# Interface edits in a minibinder against a chytrid hemerythrin-like protein

The target was a hemerythrin-like domain-containing protein from Chytridiomycetes.

Target sequence: MDPYTNWSATLKSFHDHFRRDLCRLIQEAESLKRKSPKPLLRSTAQYLSYLHTHHTIEDRRIFPFLARKMDVSGFAKDHKQLEKIMEKIEQTCEEEKRKGERCQEEETFDVEGFTKLLKELRDLVFPHMRLEEDLTAPEKMKSLFSPEEMRLMLS

Starting binder: SKKEMIEALEKLERALFPAMMRMYQMGPERIKEIVEEMPGGDDEEKEELLEKLKSMLFKMTMKIAQKMLKVLDKLKKMIMEEMEDDDDDD

Computed backbone of the complex, before any changes:
């Protein structure tokens, strides 16, 4: 597989997993009713942990490589904005985990507010991931980087 | 030297992404081959299994990357703190 298509397919594949999983979390939150929120909160915390890791790899490896030939400041700014909403959701997960250890009443968990936060994350991260995919599409990357440069990044 | 150790750790950190790419690229191909060679199951069952295994590979890849980044960050922090202690001894 040529390195430009390989790069683009791999990035999209990682992003597809993040998109699918967030949609499932939102659906789980919308259908929670009187069920315990513990599985949802645990799954959400794990999702955010992995999303942080993905953004860290982009910030430390991918964006510095791209910055040699394109302006990546918008991507980095997006990550800072996303970090704010991600931290807010993480704090909610931690607070509810502590409450759940002492109180199990459903009225102590604001599922509607939590769902709104997940949707706010979706509305920010989905366009961000799409922009990364569009701006690093194979045709764009071919105009900026040689095959040897791409293979070095991918090897 | 301690500076050389930091540089080596940063090289390992930069190599993490290519390693993840190789794992993620080679893993799905081999999983697909294994699923296609399985006796039994129709195309729909095999496709569902393939998607589950790809999801597992994704999660394993992210977990390994997360653990490696945490270890590398801890080691860099420990070395940087030792450099500060050496300066204080002067």
């Amino acid at each position: 597989m040529d390195p430009y298509t390989n790069w683009s397919a791999t990035l999209k594949s990682f992003h597809d997993h993040f998109r699918r999983d967030l949609c499932r979390l939102i659906q789980e939150a919308e259908s929670l009713k009187r069920k315990s929120p513990k599985p949802l909160l645990r799954s959400t915390a794990q999702y955010l942990s992995y999303l942080h890791t993905h953004h860290t790899i982009e910030d430390r490896r991918i964006f510095p490589f791209l910055a040699r030939k394109m302006d990546v400041s918008g991507f980095a700014k997006d990550h800072k904005q996303l970090e704010k909403i991600m931290e807010k959701i993480e704090q909610t997960c931690e607070e509810e985990k502590r409450k759940g250890e002492r109180c199990q009443e459903e009225e102590t968990f604001d599922v509607e507010g939590f769902t709104k936060l997940l949707k706010e994350l979706r509305d920010l991260v989905f366009p961000h991931m799409r922009l990364e995919e569009d701006l690093t599409a194979p045709e764009k990357m071919k105009s900026l980087f040689s095959p040897e440069e791409m293979r070095l990044m991918l090897s | 030297s301690k500076k050389e150790m930091i540089e080596a750790l940063e090289k390992l950190e930069r190599a993490l992404f290519p390693a993840m790419m190789r794992m993620y690229q080679m893993g799905p191909e081999r999983i697909k081959e294994i699923v296609e060679e399985m006796p039994g199951g129709d195309d729909e069952e095999k496709e569902e299994l393939l998607e589950k295994l790809k999801s597992m590979l994704f999660k394993m890849t992210m977990k390994i990357a997360q653990k490696m980044l945490k270890v590398l960050d801890k080691l860099k922090k420990m070395i940087m703190e030792e450099m500060e202690d050496d300066d204080d001894d002067d």

All structures, contacts and outcomes below were computed predictions, and none was measured in the laboratory.

## 1. R14K, M62R and L69A

Carrying R14K, M62R and L69A, the binder was predicted to bind far worse than the parent, here the starting design. No reliable binding mode emerged. In the parent, Met62 on helix 2 lay against target Phe14, Tyr50, Thr53 and His54, a largely aromatic site where a charge may have been costly. The other edits replaced a hydrogen-bond partner of target Arg61 and shortened the side chain resting on target Thr56.

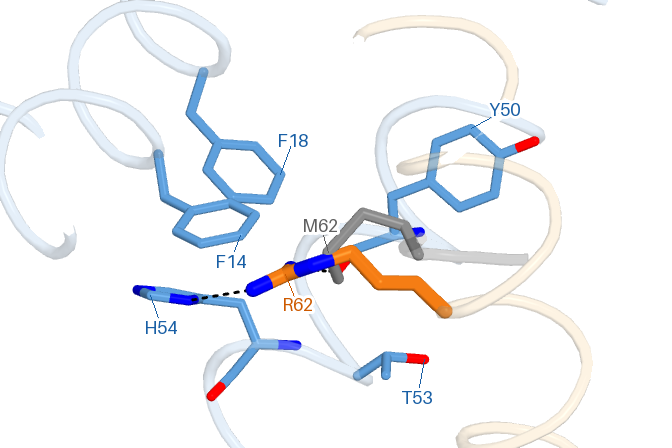
M62R beside target Phe14, Tyr50, Thr53 and His54, with the old side chain gray, the new one orange and target residues blue. Throughout, dashed lines are the polar contacts of just the one model drawn; only those that persist from model to model count as bonds in the text.

## 2. F17Y, P18W and Y24F

In the F17Y, P18W and Y24F mutant, predicted recognition of the target was about equal to the parent's, which was retained. On helix 1, Tyr17 kept target Ile57 and Arg61 but lost Trp7, Ile62 and Met153, while Trp18 kept target Leu154 but lost Ser155. Lacking a hydroxyl, binder Phe24 gave up hydrogen bonds to target Ser13 and His17, although its ring stayed against both and against Phe14. Preserved ring packing may explain the tolerance.

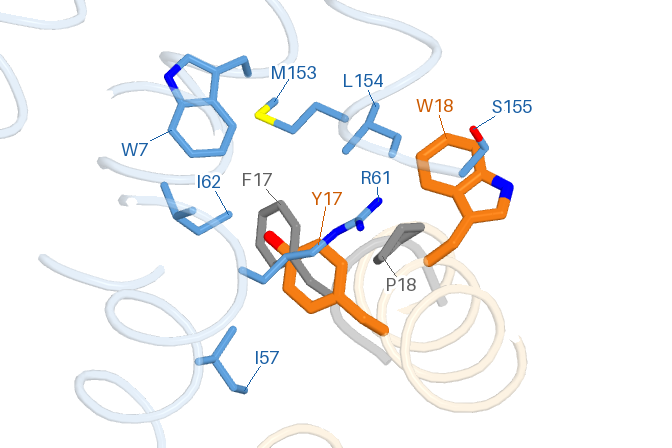
F17Y and P18W near target Ile57, Arg61, Leu154 and Ser155.

## 3. F58Q, M62I and L69W

Under F58Q, M62I and L69W, predicted binding was far worse, and the binder could not be placed with confidence. The parent's Phe58 had nestled among target Phe14, His17 and Phe18, which a polar glutamine would probably cover poorly. Branched Ile62 and bulky Trp69 also reshaped helix 2, so the cause remained unresolved.

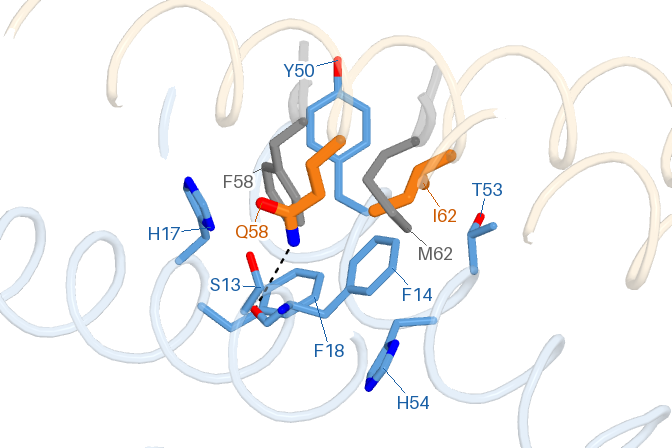
M62I and F58Q near target Phe14, His17, Phe18 and Tyr50.

## 4. R14W, M20L and D73P

Swapping in R14W, M20L and D73P gave a weaker predicted binder. Trp14 leaned on target Arg61 in place of the former backbone hydrogen bond, and Leu20 only grazed target Ile57. Pro73 abolished a salt bridge to target Arg60 and, lacking an amide hydrogen, may also have disturbed helix 2.

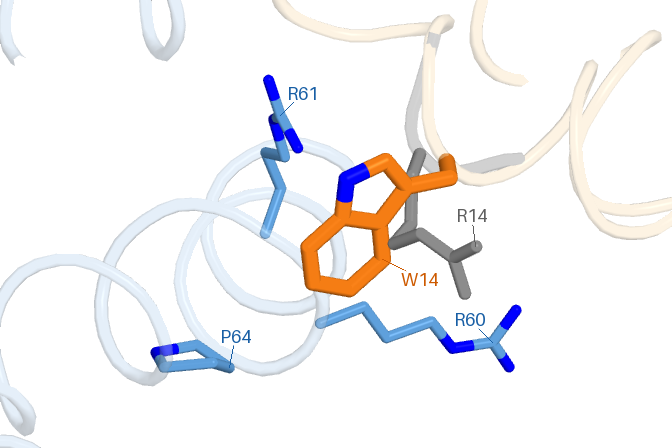
R14W beside target Arg60, Arg61 and Pro64.

## 5. M20Y, Y24K and F58L

The M20Y, Y24K and F58L mutant was predicted to bind far more weakly than the parent, with no dependable docked structure. Binder Tyr24 and Phe58 had both contacted target Phe14 and His17, so removing both rings plausibly undermined that patch. Tyr20 additionally put more bulk where methionine had met target Ile57.

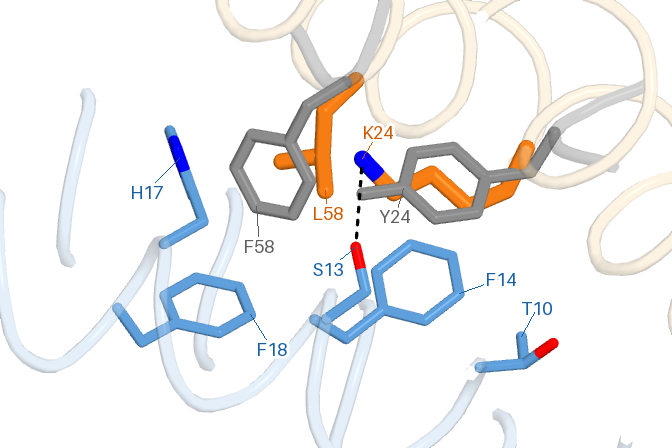
Y24K and F58L near target Ser13, Phe14, His17 and Phe18.

## 6. R14K, D73G and K76P

When R14K, D73G and K76P were made, predicted binding went down. Lys14 scarcely reached target Arg61, and Gly73 could not pair with target Arg60. Pro76 removed a positive charge near that same arginine, but any relief was apparently outweighed; glycine and proline both tend to destabilize helices. Binder Phe17 also lost target Trp7, Ile62 and Met153.

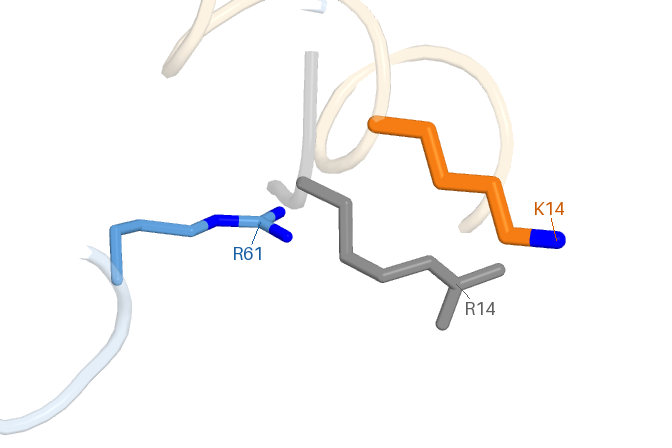
R14K beside target Arg61, with the old binder superimposed on the new pose.

## 7. Y24H, F58L and K63R

Carrying Y24H, F58L and K63R, the binder was expected to bind worse than the parent. His24 still hydrogen-bonded to target Ser13 but no longer engaged His17, and Leu58 lost target Phe18. Arg63 added a hydrogen bond to target Tyr50, which seemingly did not make up for thinner coverage of the aromatic patch.

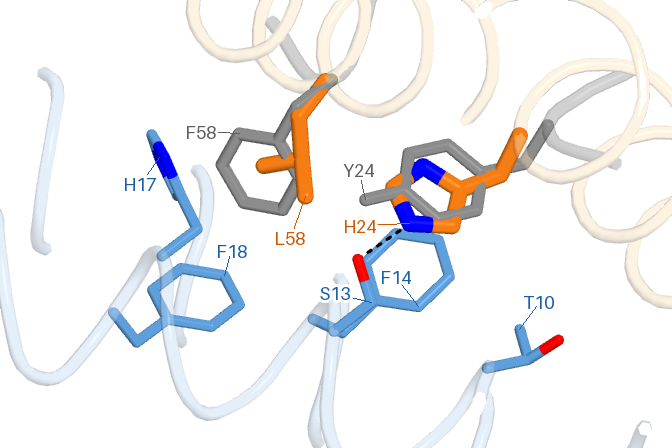
Y24H and F58L near target Ser13, Phe14, His17 and Phe18.

## 8. P18A, K54G and K59R

In the P18A, K54G and K59R mutant, predicted recognition was improved, and it became the parent. Ala18 kept target Ser155 but lost Leu154, while positions 54 and 59 remained marginal, near target His17 and Tyr50 respectively. Elsewhere, binder Glu51 gained a salt bridge to target Arg24 and Gln66 settled against target Tyr50, although binder Phe17 and Met21 shed contacts. Replacing proline with alanine may have regularized helix 1, but the contacts offered no clear explanation.

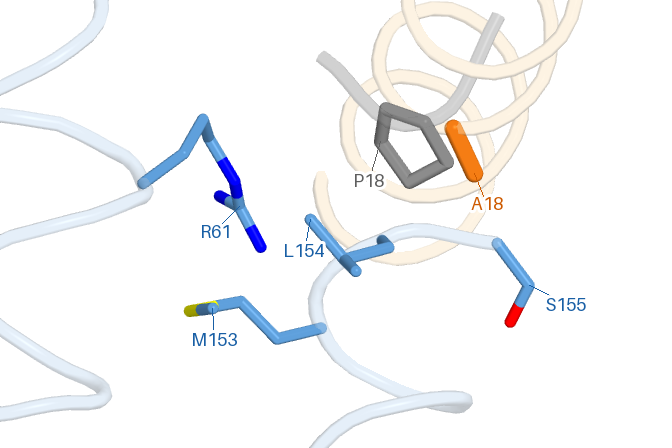
P18A beside target Met153, Leu154 and Ser155.

## 9. R14M, Y24F and P28I

Under R14M, Y24F and P28I, modelled binding was far worse than the new parent's. Met14 still rested on target Arg61, without arginine's like charge, and Ile28 stayed off the target. Binder Phe24 lost the hydrogen bond to target Ser13 and the contact with Thr10. Because Y24F had been tolerated in mutant 2, these losses did not readily account for so large a drop.

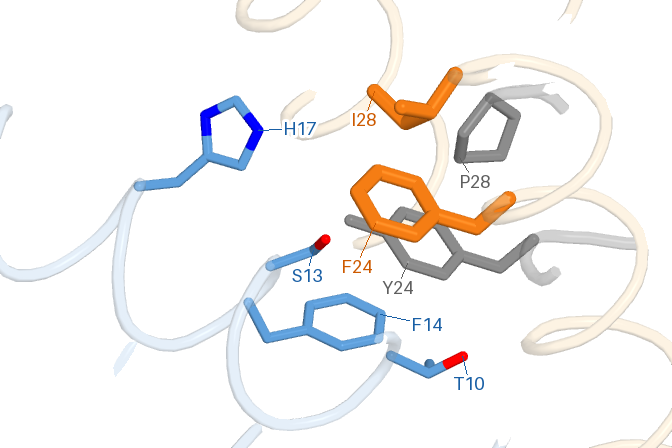
Y24F and P28I, with target Thr10, Ser13, Phe14 and His17.

## 10. Y24F, F58H and L75M

With Y24F, F58H and L75M swapped in, the binder ended up weaker in the prediction. Phe24 again lacked the bond to target Ser13, and the smaller, more polar His58 held target His17 and Phe18 but not Phe14. Position 75 remained outside the interface, pointing tentatively to the two ring edits.

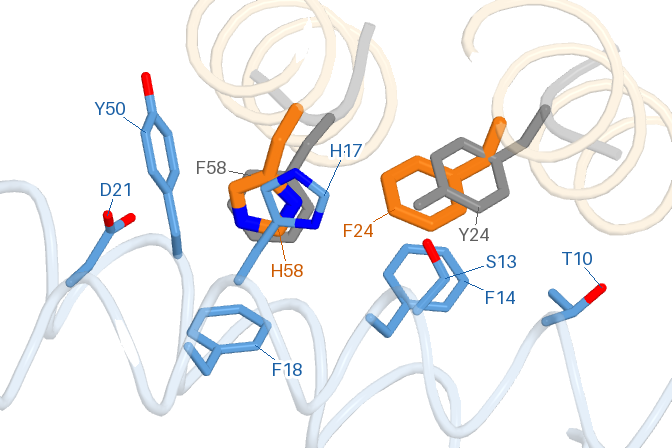
Y24F and F58H near target Ser13, Phe14, His17 and Phe18.

## 11. M21Y, Q25D and L69S

The M21Y, Q25D and L69S mutant was computed to bind far more weakly, and its placement was uncertain. In the parent, Met21 touched target Phe14, Gln25 hydrogen-bonded to target Asn6 and Thr10, and Leu69 covered target Thr56. Tyrosine may have crowded the first site, aspartate lacked glutamine's reach and donor group, and serine offered little nonpolar surface. Their contributions could not be separated.

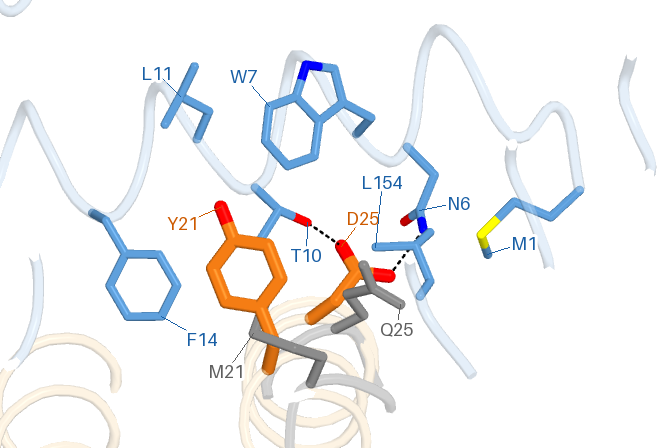
M21Y and Q25D near target Asn6, Thr10 and Phe14.

## 12. E10D, R14M and P28I

When E10D, R14M and P28I were made, predicted binding went up, and this mutant became the parent. Asp10 formed a salt bridge to target Arg61 that glutamate had not made, and Met14 lay against that arginine without repelling it. Ile28 made no lasting contact, while binder Glu51 gained packing on target Arg20. Mutant 9 had shared R14M and P28I, so the difference lay in adding Asp10, keeping Tyr24, or both.

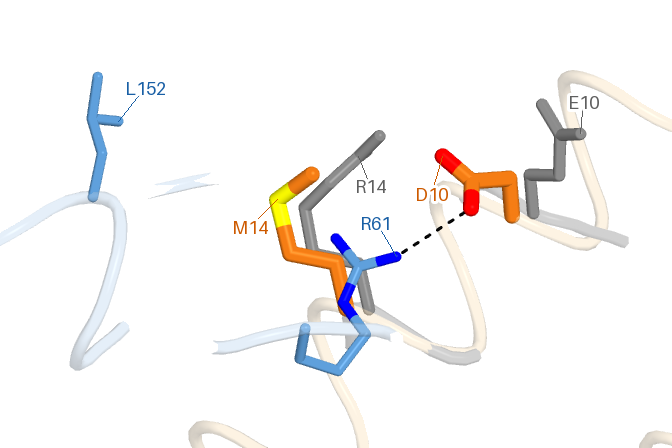
R14M and E10D near target Arg61 and Leu152.

## 13. Y24F, E51N and A65F

Carrying Y24F, E51N and A65F, the binder was predicted to bind far worse than the parent. Shorter, neutral Asn51 lost the salt bridge to target Arg20 and hardly touched it. Binder Phe24 lost its bond to target Ser13, and Gln25 its bond to target Asn6. Phe65 added packing on target Phe14 and Ile57, apparently without offsetting these polar losses.

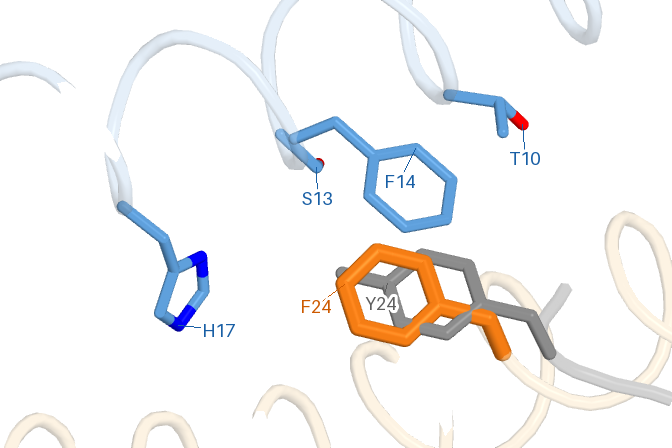
Y24F beside target Thr10, Ser13, Phe14 and His17.

## 14. F17V, Y24F and F58H

In the F17V, Y24F and F58H mutant, computed recognition roughly matched that of the parent, which was kept. Val17 retained target Ile57 but not Arg61. Unlike in mutant 10, His58 preserved contact with target Phe14 as well as His17 and Phe18. Binder Gln25 switched its hydrogen bonding from target Asn6 and Thr10 to Ser13, and the Gly54 backbone bonded to target His17, perhaps compensating for the missing hydroxyl at position 24.

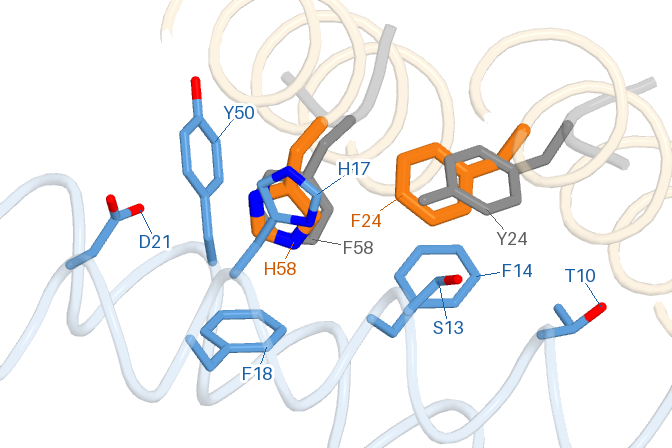
F58H and Y24F near target Ser13, Phe14, His17 and Phe18.

## 15. Y24F, E51N and K76Y

Under Y24F, E51N and K76Y, expected binding was far worse. Binder Tyr76 stayed clear of the target, while the links to target Ser13 and Arg20 were again broken. The Gly54 backbone bond to target His17 reappeared without rescuing the mutant. Together with mutant 13, this suggested a role for the Glu51 charge, although E51N was never tested without Y24F.

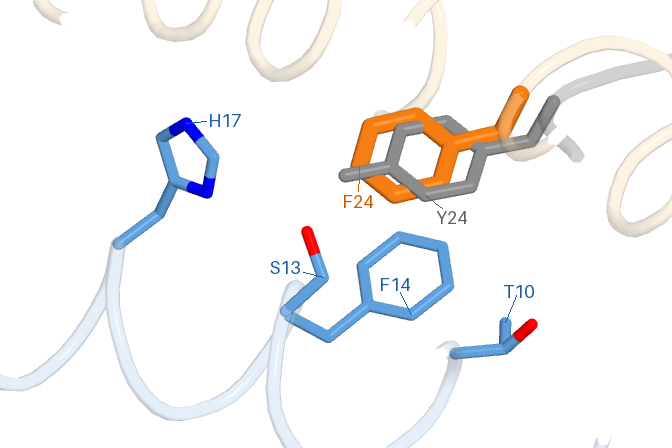
Y24F with target Thr10, Ser13, Phe14 and His17.

## 16. R22E, R59A and T61A

Swapping in R22E, R59A and T61A left a weaker predicted binder. Glu22 lost a glancing contact with target Leu154, and Ala59 still touched target Tyr50, though with a much smaller side chain. Ala61 no longer reached target Phe14. Trimming helix 2 probably left these rings less well covered.

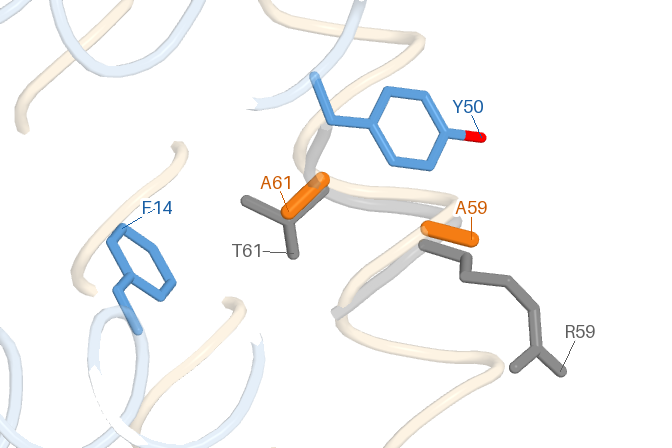
R59A and T61A near target Phe14 and Tyr50.

## 17. M20I, S55D and L72W

The M20I, S55D and L72W mutant was predicted to bind far more weakly. Binder Ser55 had hydrogen-bonded to target Arg20, whereas Asp55 sat near the like-charged target Asp21. Binder Glu51 also lost Arg20, so repulsion may have disrupted this polar cluster, despite a new salt bridge from binder Arg59 to Asp21. Binder Ile20 and Phe17 both lost target Ile57, and Trp72, like leucine, only brushed target Arg60.

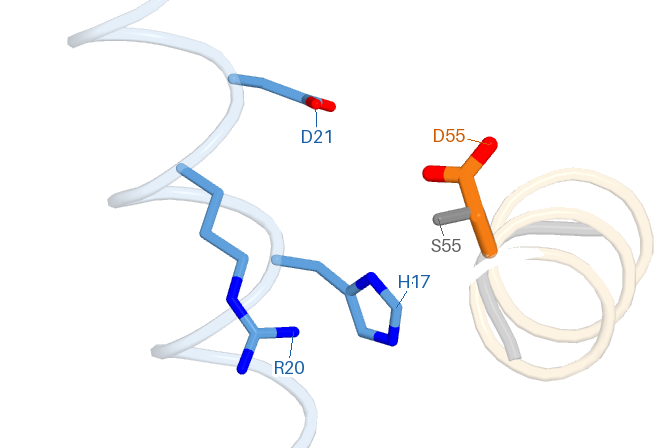
S55D beside target His17, Arg20 and Asp21.

## 18. F17Y, Y24E and L72Y

When F17Y, Y24E and L72Y were made, modelled binding fell sharply. Glu24 hydrogen-bonded to target Ser13 and His17 and still touched Phe14, but put a charge in place of a ring at the aromatic patch. Tyr17 exchanged target Arg61 for Ile62, and Tyr72 made no stable contact. Since F17Y had been tolerated in mutant 2, Y24E was a plausible but unproven cause.

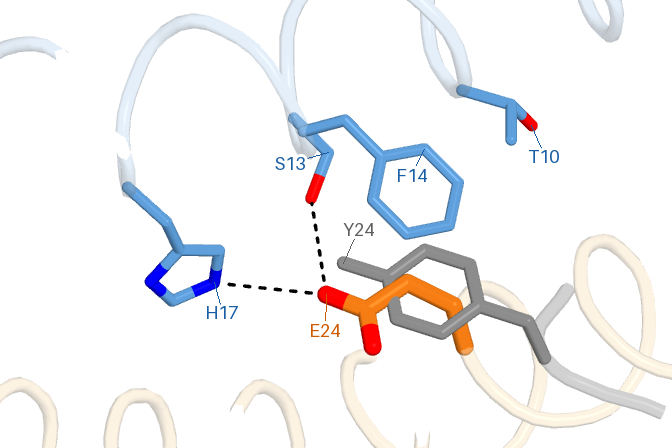
Y24E beside target Ser13, Phe14 and His17.

## Best design and preferences of the target

Mutant 12 was the best design, combining P18A, K54G and K59R with E10D, R14M and P28I. It was predicted to bind far better than the starting design, with a confidently modelled interface.

Final binder: SKKEMIEALDKLEMALFAAMMRMYQMGIERIKEIVEEMPGGDDEEKEELLEKLGSMLFRMTMKIAQKMLKVLDKLKKMIMEEMEDDDDDD

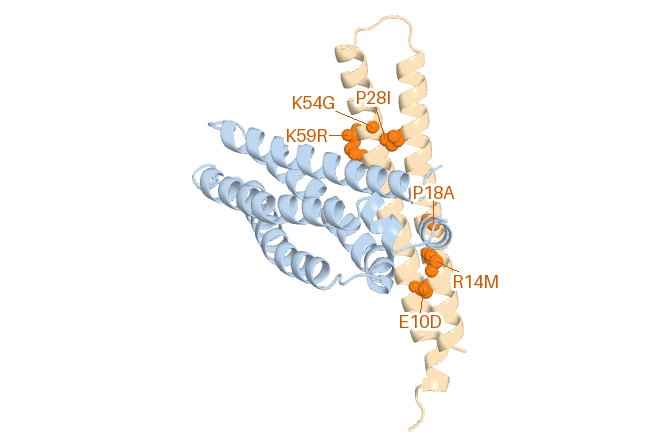
The final complex, with the target pale blue, the binder pale orange and side chains that differ from the start as orange spheres.

Every mutant combined several edits, so preferences at single positions remained inferences. The predictions favored covering target Phe14, His17, Phe18 and Tyr50 with uncharged side chains: rings at binder positions 24 and 58, supported by Thr61 and Met62. Tyr24 and Phe58 were the safest choices, as phenylalanine at 24 and histidine at 58 were tolerated only in some combinations. Nonpolar binder residues at 17 and 69 covered target Ile57 and Thr56, while Gln25 supplied hydrogen bonds to target Asn6 and Thr10, and Gln66 to target Ser49 and Thr53.

Around this core, the predictions favored acidic partners for the target's arginines: binder Asp10 for Arg61, Glu13 and Asp73 for Arg60, and Glu51 for Arg20. Neutral Met14 and Ser55 complemented these pairs, and helix 1 carried no proline at 18 or 28. The features to avoid, each seen only in mutants with poorer predicted binding, were a charge at binder position 24 or 62, a non-aromatic residue at 58, an acid at 55 beside target Asp21, loss of the acid at 51 or 73, and proline late in helix 2.